Fitting a helical minibinder to an ASCH domain

A surface made mostly of loops poses a mixed chemical problem. Exposed backbone groups and charged side chains lie beside aromatic and aliphatic ones, and a binder must cover the greasy parts while compensating any polar group it takes away from water. The target here, an ASCH domain-containing protein, presents such a site to a 93-residue helical minibinder. All structures and binding outcomes below are computed, not measured.

Target sequence: MKRQFLALSIVTPNGTRIAEGIKTLEVRSWVPTQLPVKDLLIVENQNFLVKDTDEEEGVAVALVDVDSVHTWRNDEVNLACASAWSEGYFAWVLSNVRPIKQPVKILAKRKIYQVELDLP

Starting binder: ETQAEALRRLSRRGRRRVRRLARRVRRALHDPRLSDREASRRIVRLLIRIARLFPDASALARMLRAMAALYGEGKLELEEVSDIIDYLMNLAQ

This is the structural model for those sequences.
């Protein structure tokens, strides 16, 4: 049965860090259009995508919820698995992490996009 | 080859140079004394300087040149440039 999911692409290894529960904040300069986001599919890919039409094969690594968003704070660098803090970013609070055990290949795209998956 | 692999081939000095140039982009993004036009020209030049540290065919050089072109044309938002700079800083540490 095919189901619709919202997806977010994250460059390796931060998708895996989310799936493992190490990275609990996703940091972006933009925010989701609606909150909370339920059942957000995390797609891990290899290269930063720049053009709106850029795509590459990635792997679905987890489902998460985005409970809330707040202005990213200096003392949250480790929670985001970031190398440095910078002004102008938002921390997306991730919860209900459900790792995907079997690799599922799926296209990585920019921002939040829709995907269709055939789940048992 | 991935963008991360291309950057890892740089020496420690090369990675420090990437970080230094990336910080200059960040400063230009937030400098209230630069007009938008002056900031844009400086950021485009800095992105190209970073790209020149890599072979032209590398995925990283191509990404940086695409970013510079889009930003110079006003088709890339300031926050998107910040995201890419933070990505480069993470890779170059």
């Amino acid at each position: 049965m095919k189901r619709q999911f919202l997806a977010l692409s994250i460059v390796t290894p931060n998708g895996t860090r989310i799936a493992e529960g190490i990275k609990t904040l996703e940091v972006r300069s933009w925010v989701p259009t609606q909150l909370p986001v339920k059942d957000l599919l995390i797609v891990e890919n290899q290269n930063f995508l720049v053009k709106d039409t850029d795509e590459e094969e990635g792997v679905a690594v987890a489902l998460v919820d985005v409970d809330s968003v707040h202005t990213w704070r200096n003392d949250e660098v480790n929670l985001a698995c970031a190398s440095a803090w910078s002004e102008g970013y938002f921390a997306w609070v991730l919860s209900n992490v459900r790792p995907i055990k079997q690799p599922v290949k799926i296209l990585a795209k920019r921002k939040i996009y829709q995907v269709e998956l055939d789940l048992p | 080859e991935t963008q991360a692999e291309a950057l890892r081939r740089l020496s420690r000095r090369g990675r420090r140079r990437v970080r230094r140039l990336a910080r200059r982009v960040r400063r230009a993004l937030h400098d209230p004394r630069l007009s938008d036009r002056e900031a844009s020209r400086r950021i485009v030049r800095l992105l190209i300087r970073i790209a020149r540290l890599f072979p032209d065919a590398s995925a990283l050089a191509r990404m940086l040149r695409a970013m510079a072109a889009l930003y110079g044309e006003g088709k890339l938002e300031l926050e998107e440039v910040s995201d890419i700079i933070d990505y480069l800083m993470n890779l170059a540490q």

Each candidate carries several edits and is compared with the parent sequence, the best design so far. Edits are always in the binder, and target residues are labelled as such.

The first candidate, M63->E, M67->V and M89->R, is predicted to destabilize the complex severely. In the parent, M63 and M67 of helix 4 lie against target V50, while M89 of helix 5 grazes target S83. The edited binder cannot be placed reliably, so its contacts are unknown. A charge and a shorter side chain beside a valine plausibly spoil a hydrophobic patch, although the arginine could also be responsible.

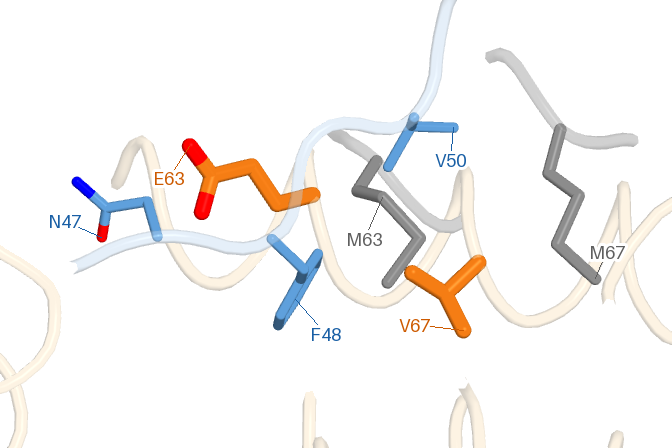
M63->E and M67->V near target N47, F48 and V50, with old side chains gray, new ones orange and target residues blue. The close-ups each come from a single predicted structure, whose polar contacts are dashed; only those that persist from model to model count as bonds in the text.

Combining R26->K, I84->L and M89->R is predicted to be very harmful, and again no dependable binding arrangement emerges. Before editing, R26 in helix 2 brushes target S86, and I84 in helix 5 rests on target F48 and V50. M89->R is common to both candidates so far, which makes it a suspect without isolating it.

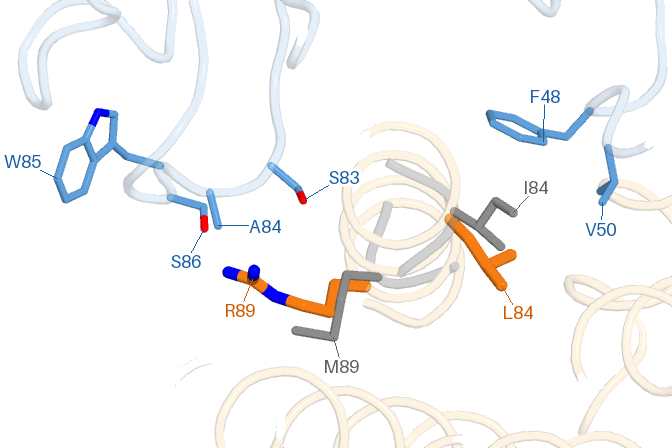
I84->L and M89->R, overlaid on the parent's pose, near target F48, V50 and S83.

With H30->R, L76->K and D86->L, the prediction is a much more stable complex. D86 in helix 5 hydrogen-bonds to target Y89, whereas leucine nestles among target V27, W72 and Y89, a nonpolar setting that probably suits it better than a carboxylate. Loop residue 76 goes from skimming target V50 to lying against it, bonding to its backbone and forming a salt bridge with target D52, despite the nearby positive charge of target R110. R30 in helix 2 just reaches target E87. The edits share the credit, and all enter the parent sequence.

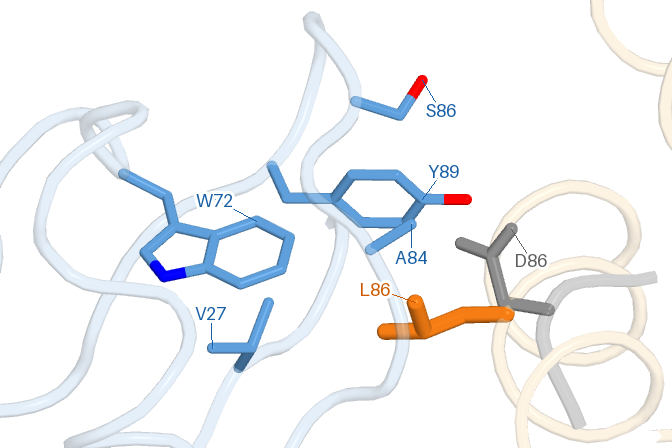
D86->L among target V27, W72 and Y89.

The set R30->L, M63->L and N90->L is predicted to destabilize the complex greatly. Positions 30 and 63 keep their contacts, but N90 in helix 5 trades hydrogen bonds with the backbone and side chain of target S83 for nonpolar contact with target A82. The binder shifts, and E79 loses its backbone bond to target S29. A polar residue at 90 may help hold the helix in register.

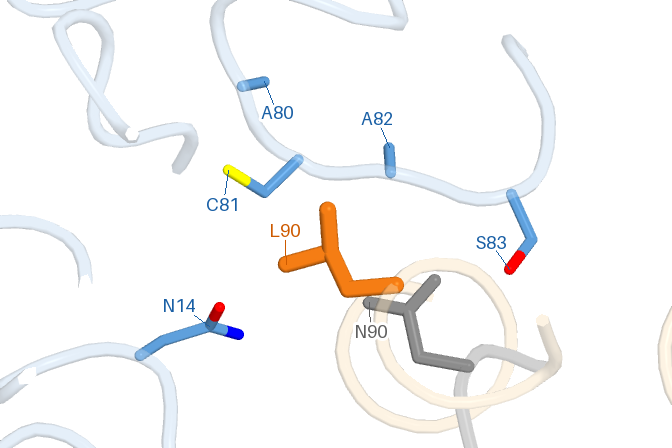
N90->L near target N14, A82 and S83.

Next come L70->F, I85->V and N90->F, together predicted to be highly harmful. Position 70 in helix 4 loses contact with target K51, and 85 stays at the margin of target Y89. F90 reaches target V27, A80, C81 and A82, but the hydrogen bonds to target S83 vanish and the binder shifts again. Added hydrophobic contact here seems a poor substitute for a polar anchor.

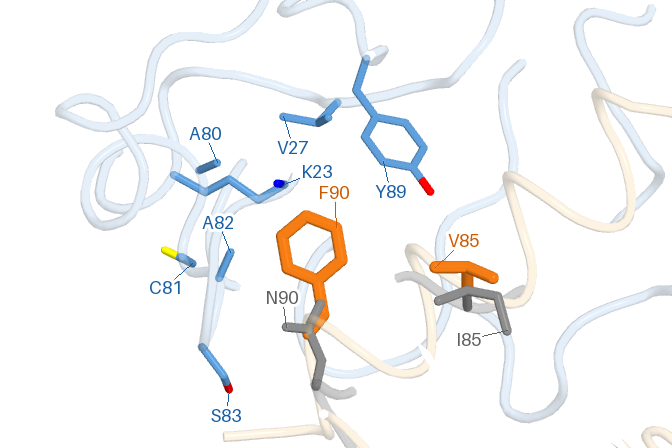
N90->F and I85->V with target V27, A82, S83 and Y89.

A large loss of stability is predicted for R26->I, L86->Y and Y87->V. Y86 keeps the same target partners as leucine, although it is bulkier. Y87 spans target V11 and F48, while the smaller valine reaches only the latter, and I26 cannot keep arginine's hydrogen bond to target S86. Losing the ring at 87 is one likely cost.

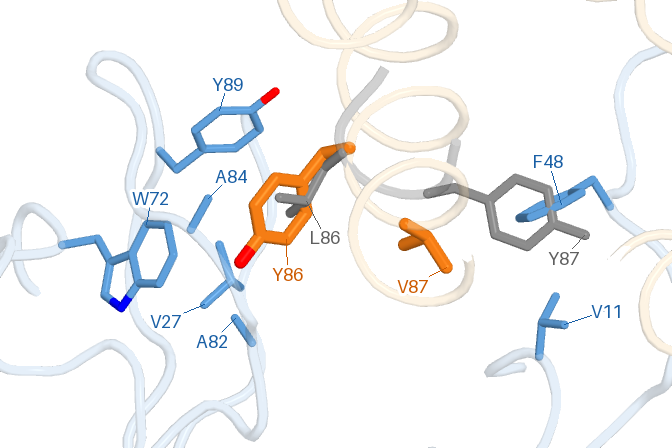
L86->Y and Y87->V with target V11, V27, F48, W72 and Y89.

The candidate bearing A59->G, A66->L and S82->N is predicted to destabilize the complex strongly. The contacts explain little: G59 loses a faint touch on target N47, L66 sits more fully against target V50 and K51, and N82 retains its backbone bond and contact with target Y89. Glycine may loosen helix 4, since its flexibility generally disfavors helices.

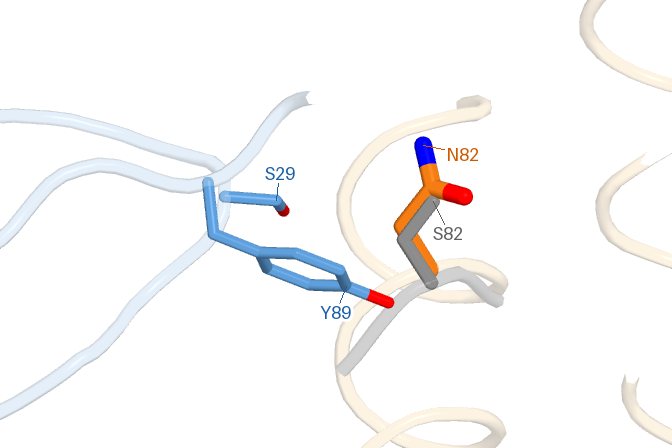
S82->N beside target S29 and Y89.

The helix 5 pair E79->S and N90->D is predicted to be helpful. Residue 79 bonds to target S29 through its backbone, so serine preserves that link. D90 only lightly contacts target A82 and S83 in this model, leaving the gain without a clear structural explanation. Unlike leucine or phenylalanine, however, aspartate keeps asparagine's size and polar character. Both edits are carried forward.

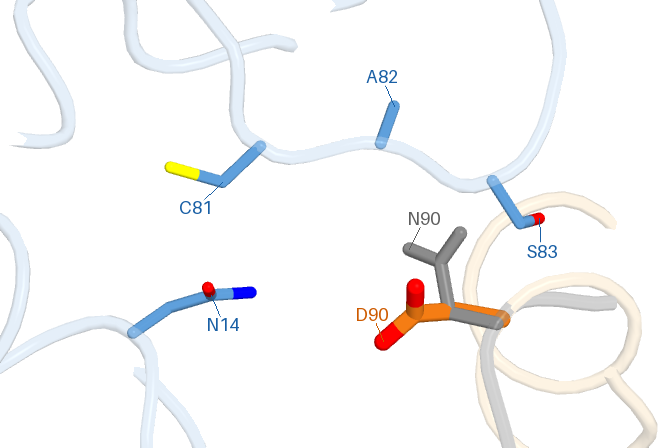
N90->D near target N14, A82 and S83.

Making E80->A and I85->Q is predicted to destabilize the complex. Q85 gains hydrogen bonds to target S86 and Y89, and A80 meets target F48. However, the salt bridge from E80 to target R110 disappears, and K76 lets go of target V50 and D52. These charges appear to work as a network, in which removing one can unsettle its neighbor.

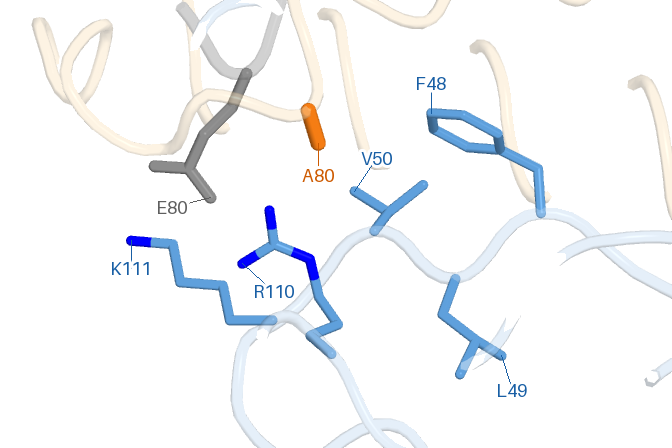
E80->A with target F48, R110 and K111.

For R26->A with D83->E, the predicted effect is harmful. Alanine no longer reaches target S86. D83 in helix 5 fits against target R28, S29 and F48 and hydrogen-bonds to target S29 and W30. Glutamate, one methylene longer, keeps the bonds to target S29 and adds a backbone bond to target Y89, but loses target R28 and W30. Length may matter here even when charge is conserved.

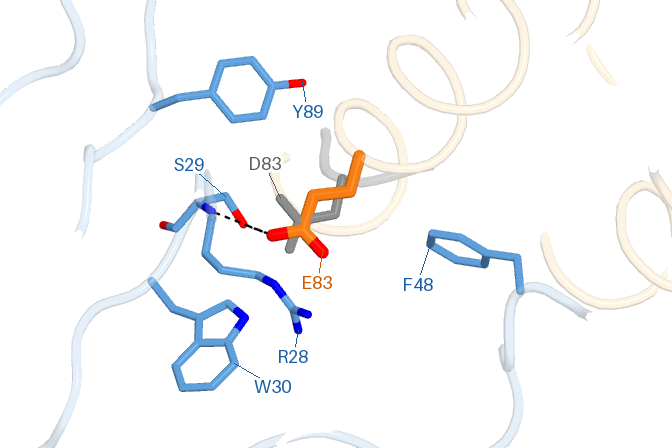
D83->E among target R28, S29, W30 and F48.

Together, K76->L and I84->T are predicted to make the complex less stable. Leucine's side chain can form neither the salt bridge to target D52 nor the hydrogen bond to the backbone of target V50. Threonine, smaller and more polar than isoleucine, nearly loses target F48. Either loss could account for the result.

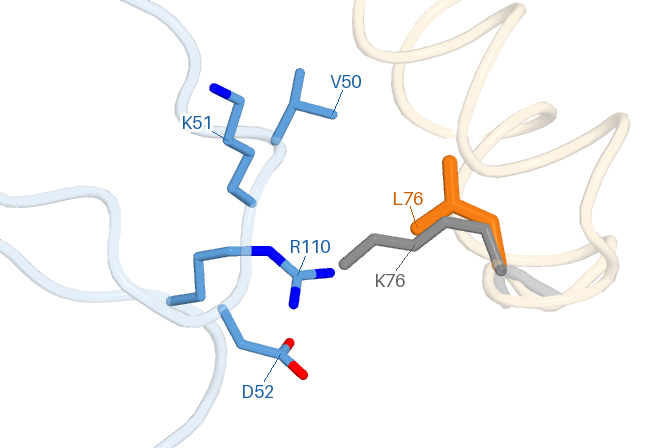
K76->L near target V50, D52 and R110.

The edits R30->F, I48->A and M63->F are predicted to do substantial harm. In the current parent, R30 forms a salt bridge with target E87, which phenylalanine gives up. F63 contacts target F48 as well as V50, but D83 loses its own contact with that ring. I48 in helix 3 has no lasting target partner, so any cost of shortening it probably arises within the binder's fold.

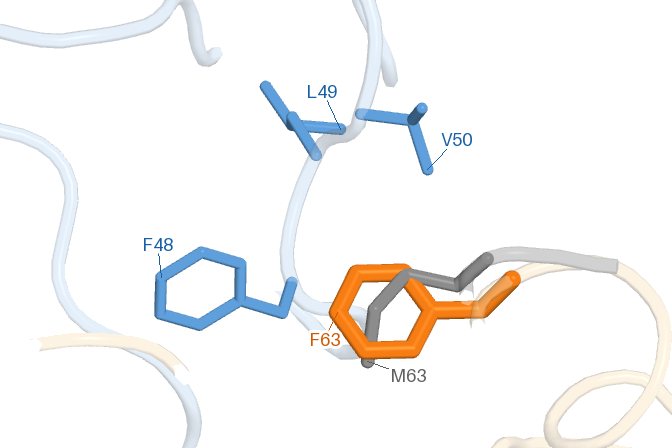
M63->F beside target F48, L49 and V50.

Pairing R26->Q with R30->H is predicted to be harmless, with no real gain, so the parent sequence stays. Q26 only skims target S86 and Y89. H30 remains against target E87 and replaces the salt bridge with a hydrogen bond to that residue's backbone. Neither arginine seems essential when a polar residue takes its place.

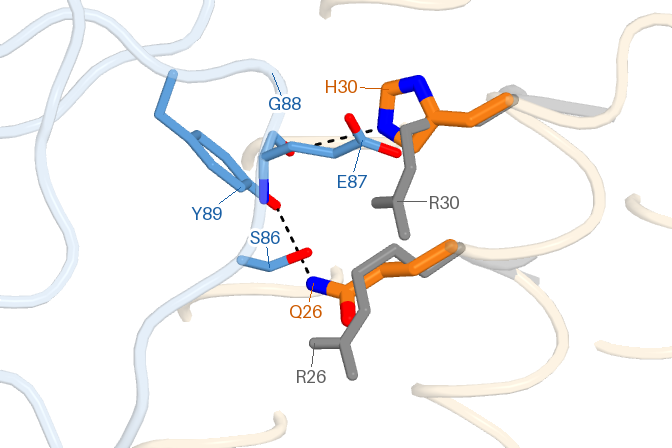
R30->H and R26->Q along target S86, E87, G88 and Y89.

After K76->R, Y87->F and Q93->T, predicted stability is essentially unchanged, and the edits are not kept. R76 preserves the bonds to target D52 and the backbone of target V50. F87 still covers target V11 and F48, and terminal T93 still meets target S83. This suggests that what counts is the positive charge at 76 and the ring at 87, whose hydroxyl looks dispensable.

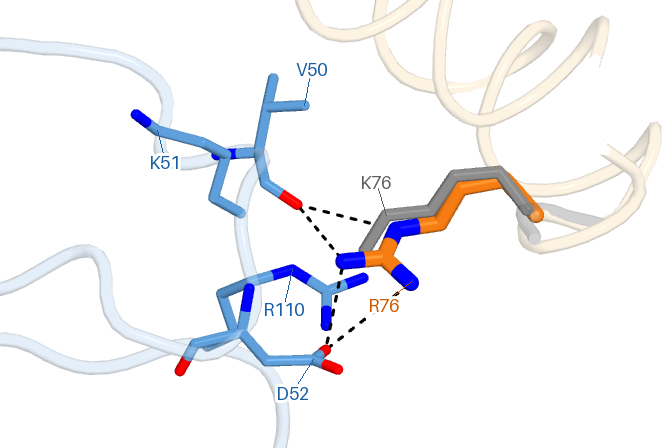
K76->R near target V50, D52 and R110.

The combination R12->P, I84->N and L86->D is predicted to destabilize the complex sharply. Aspartate at 86 regains its hydrogen bond to target Y89 but abandons target V27 and W72, consistent with a preference for leucine there. N84 sets a polar amide against target F48. P12 is away from the interface, though proline could disrupt helix 2.

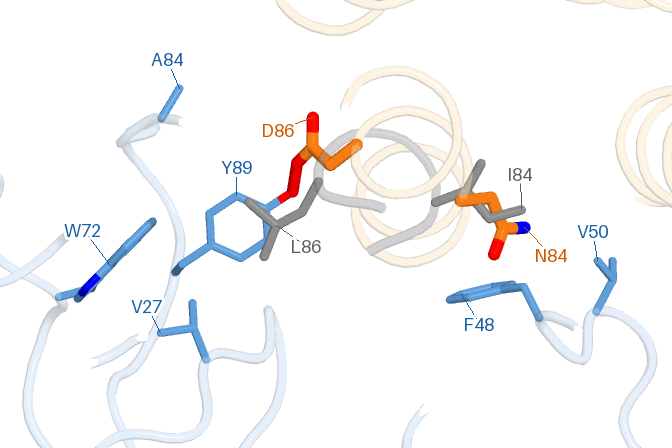
L86->D and I84->N with target V27, F48, W72 and Y89.

Introducing R26->Q, S82->A and I84->L is predicted to stabilize the complex, and this candidate becomes the parent sequence. The contacts change little. Q26 lies loosely by target S86 and Y89, binder A82 keeps the backbone bond and contact with target Y89, and L84 stays on target F48, now joined by M63. Alanine's preference for helices and a better hydrophobic fit may both contribute. The result also suggests that I84->L was not the main trouble in the second candidate.

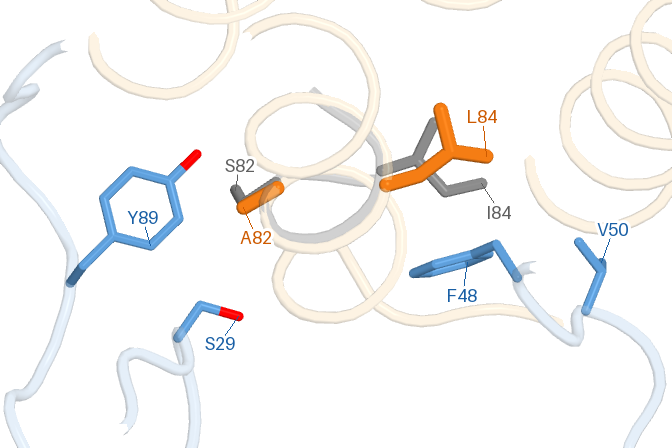
S82->A and I84->L with target S29, F48, V50 and Y89.

A candidate with K76->L, A82->M and D90->R is predicted to be harmful. M82 adds contact with target S29 and G88, but L76 again forfeits the polar links to target V50 and D52. D90, which hydrogen-bonds to target S83 in this parent, gives way to an arginine that bonds to the backbone of target T12 and approaches target R17, where repulsion is likely.

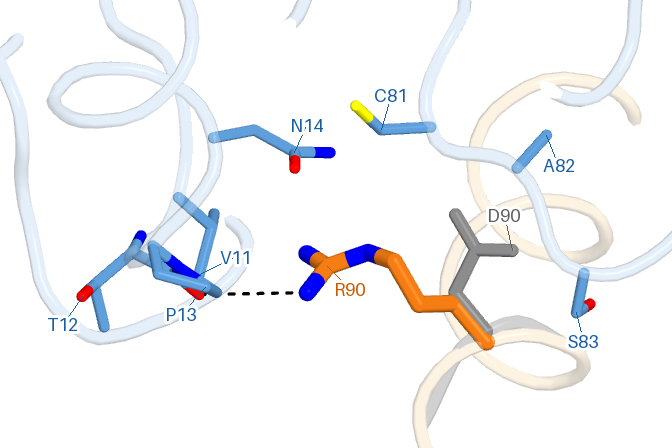
D90->R near target T12, N14 and S83.

The best design overall therefore carries R26->Q, H30->R, L76->K, E79->S, S82->A, I84->L, D86->L and N90->D. It is predicted to form a far more stable complex than the starting binder, with a confidently modelled interface.

Final binder: ETQAEALRRLSRRGRRRVRRLARRVQRALRDPRLSDREASRRIVRLLIRIARLFPDASALARMLRAMAALYGEGKKELSEVADLILYLMDLAQ

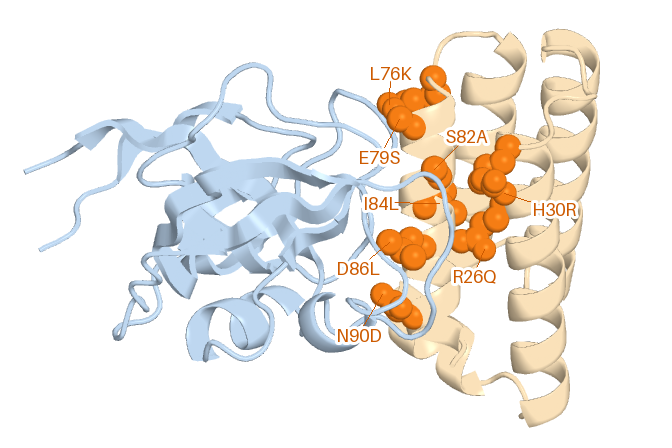
The final complex, with the target pale blue, the binder pale orange and side chains that differ from the start as orange spheres.

The predictions favor a binder whose helix 5 carries most of the interface and serves two hydrophobic patches. Leucine at 86 suits the patch formed by target V27, W72 and Y89. The other, around target V11, F48 and V50, takes an aromatic ring at 87, leucine or isoleucine at 84, and the helix 4 methionines at 63 and 67.

Around these patches, the favored polar residues are aspartate at 83 for target S29 and W30, a positive charge at 76 for target D52, glutamate at 80 for target R110, and aspartate or asparagine at 90 for target S83. Small side chains suffice at 79 and 82, which bond through their backbones, while 26 and 30 accept more than one polar residue.

Although the edits come in groups and individual blame is uncertain, the predictions argue against bulky residues at 90, arginine at 89, polar residues at 84, aspartate at 86, loss of charge at 76 or 80, and glycine or proline within helices. On this target, extra contact is not expected to pay if it costs a well-placed hydrogen bond or salt bridge.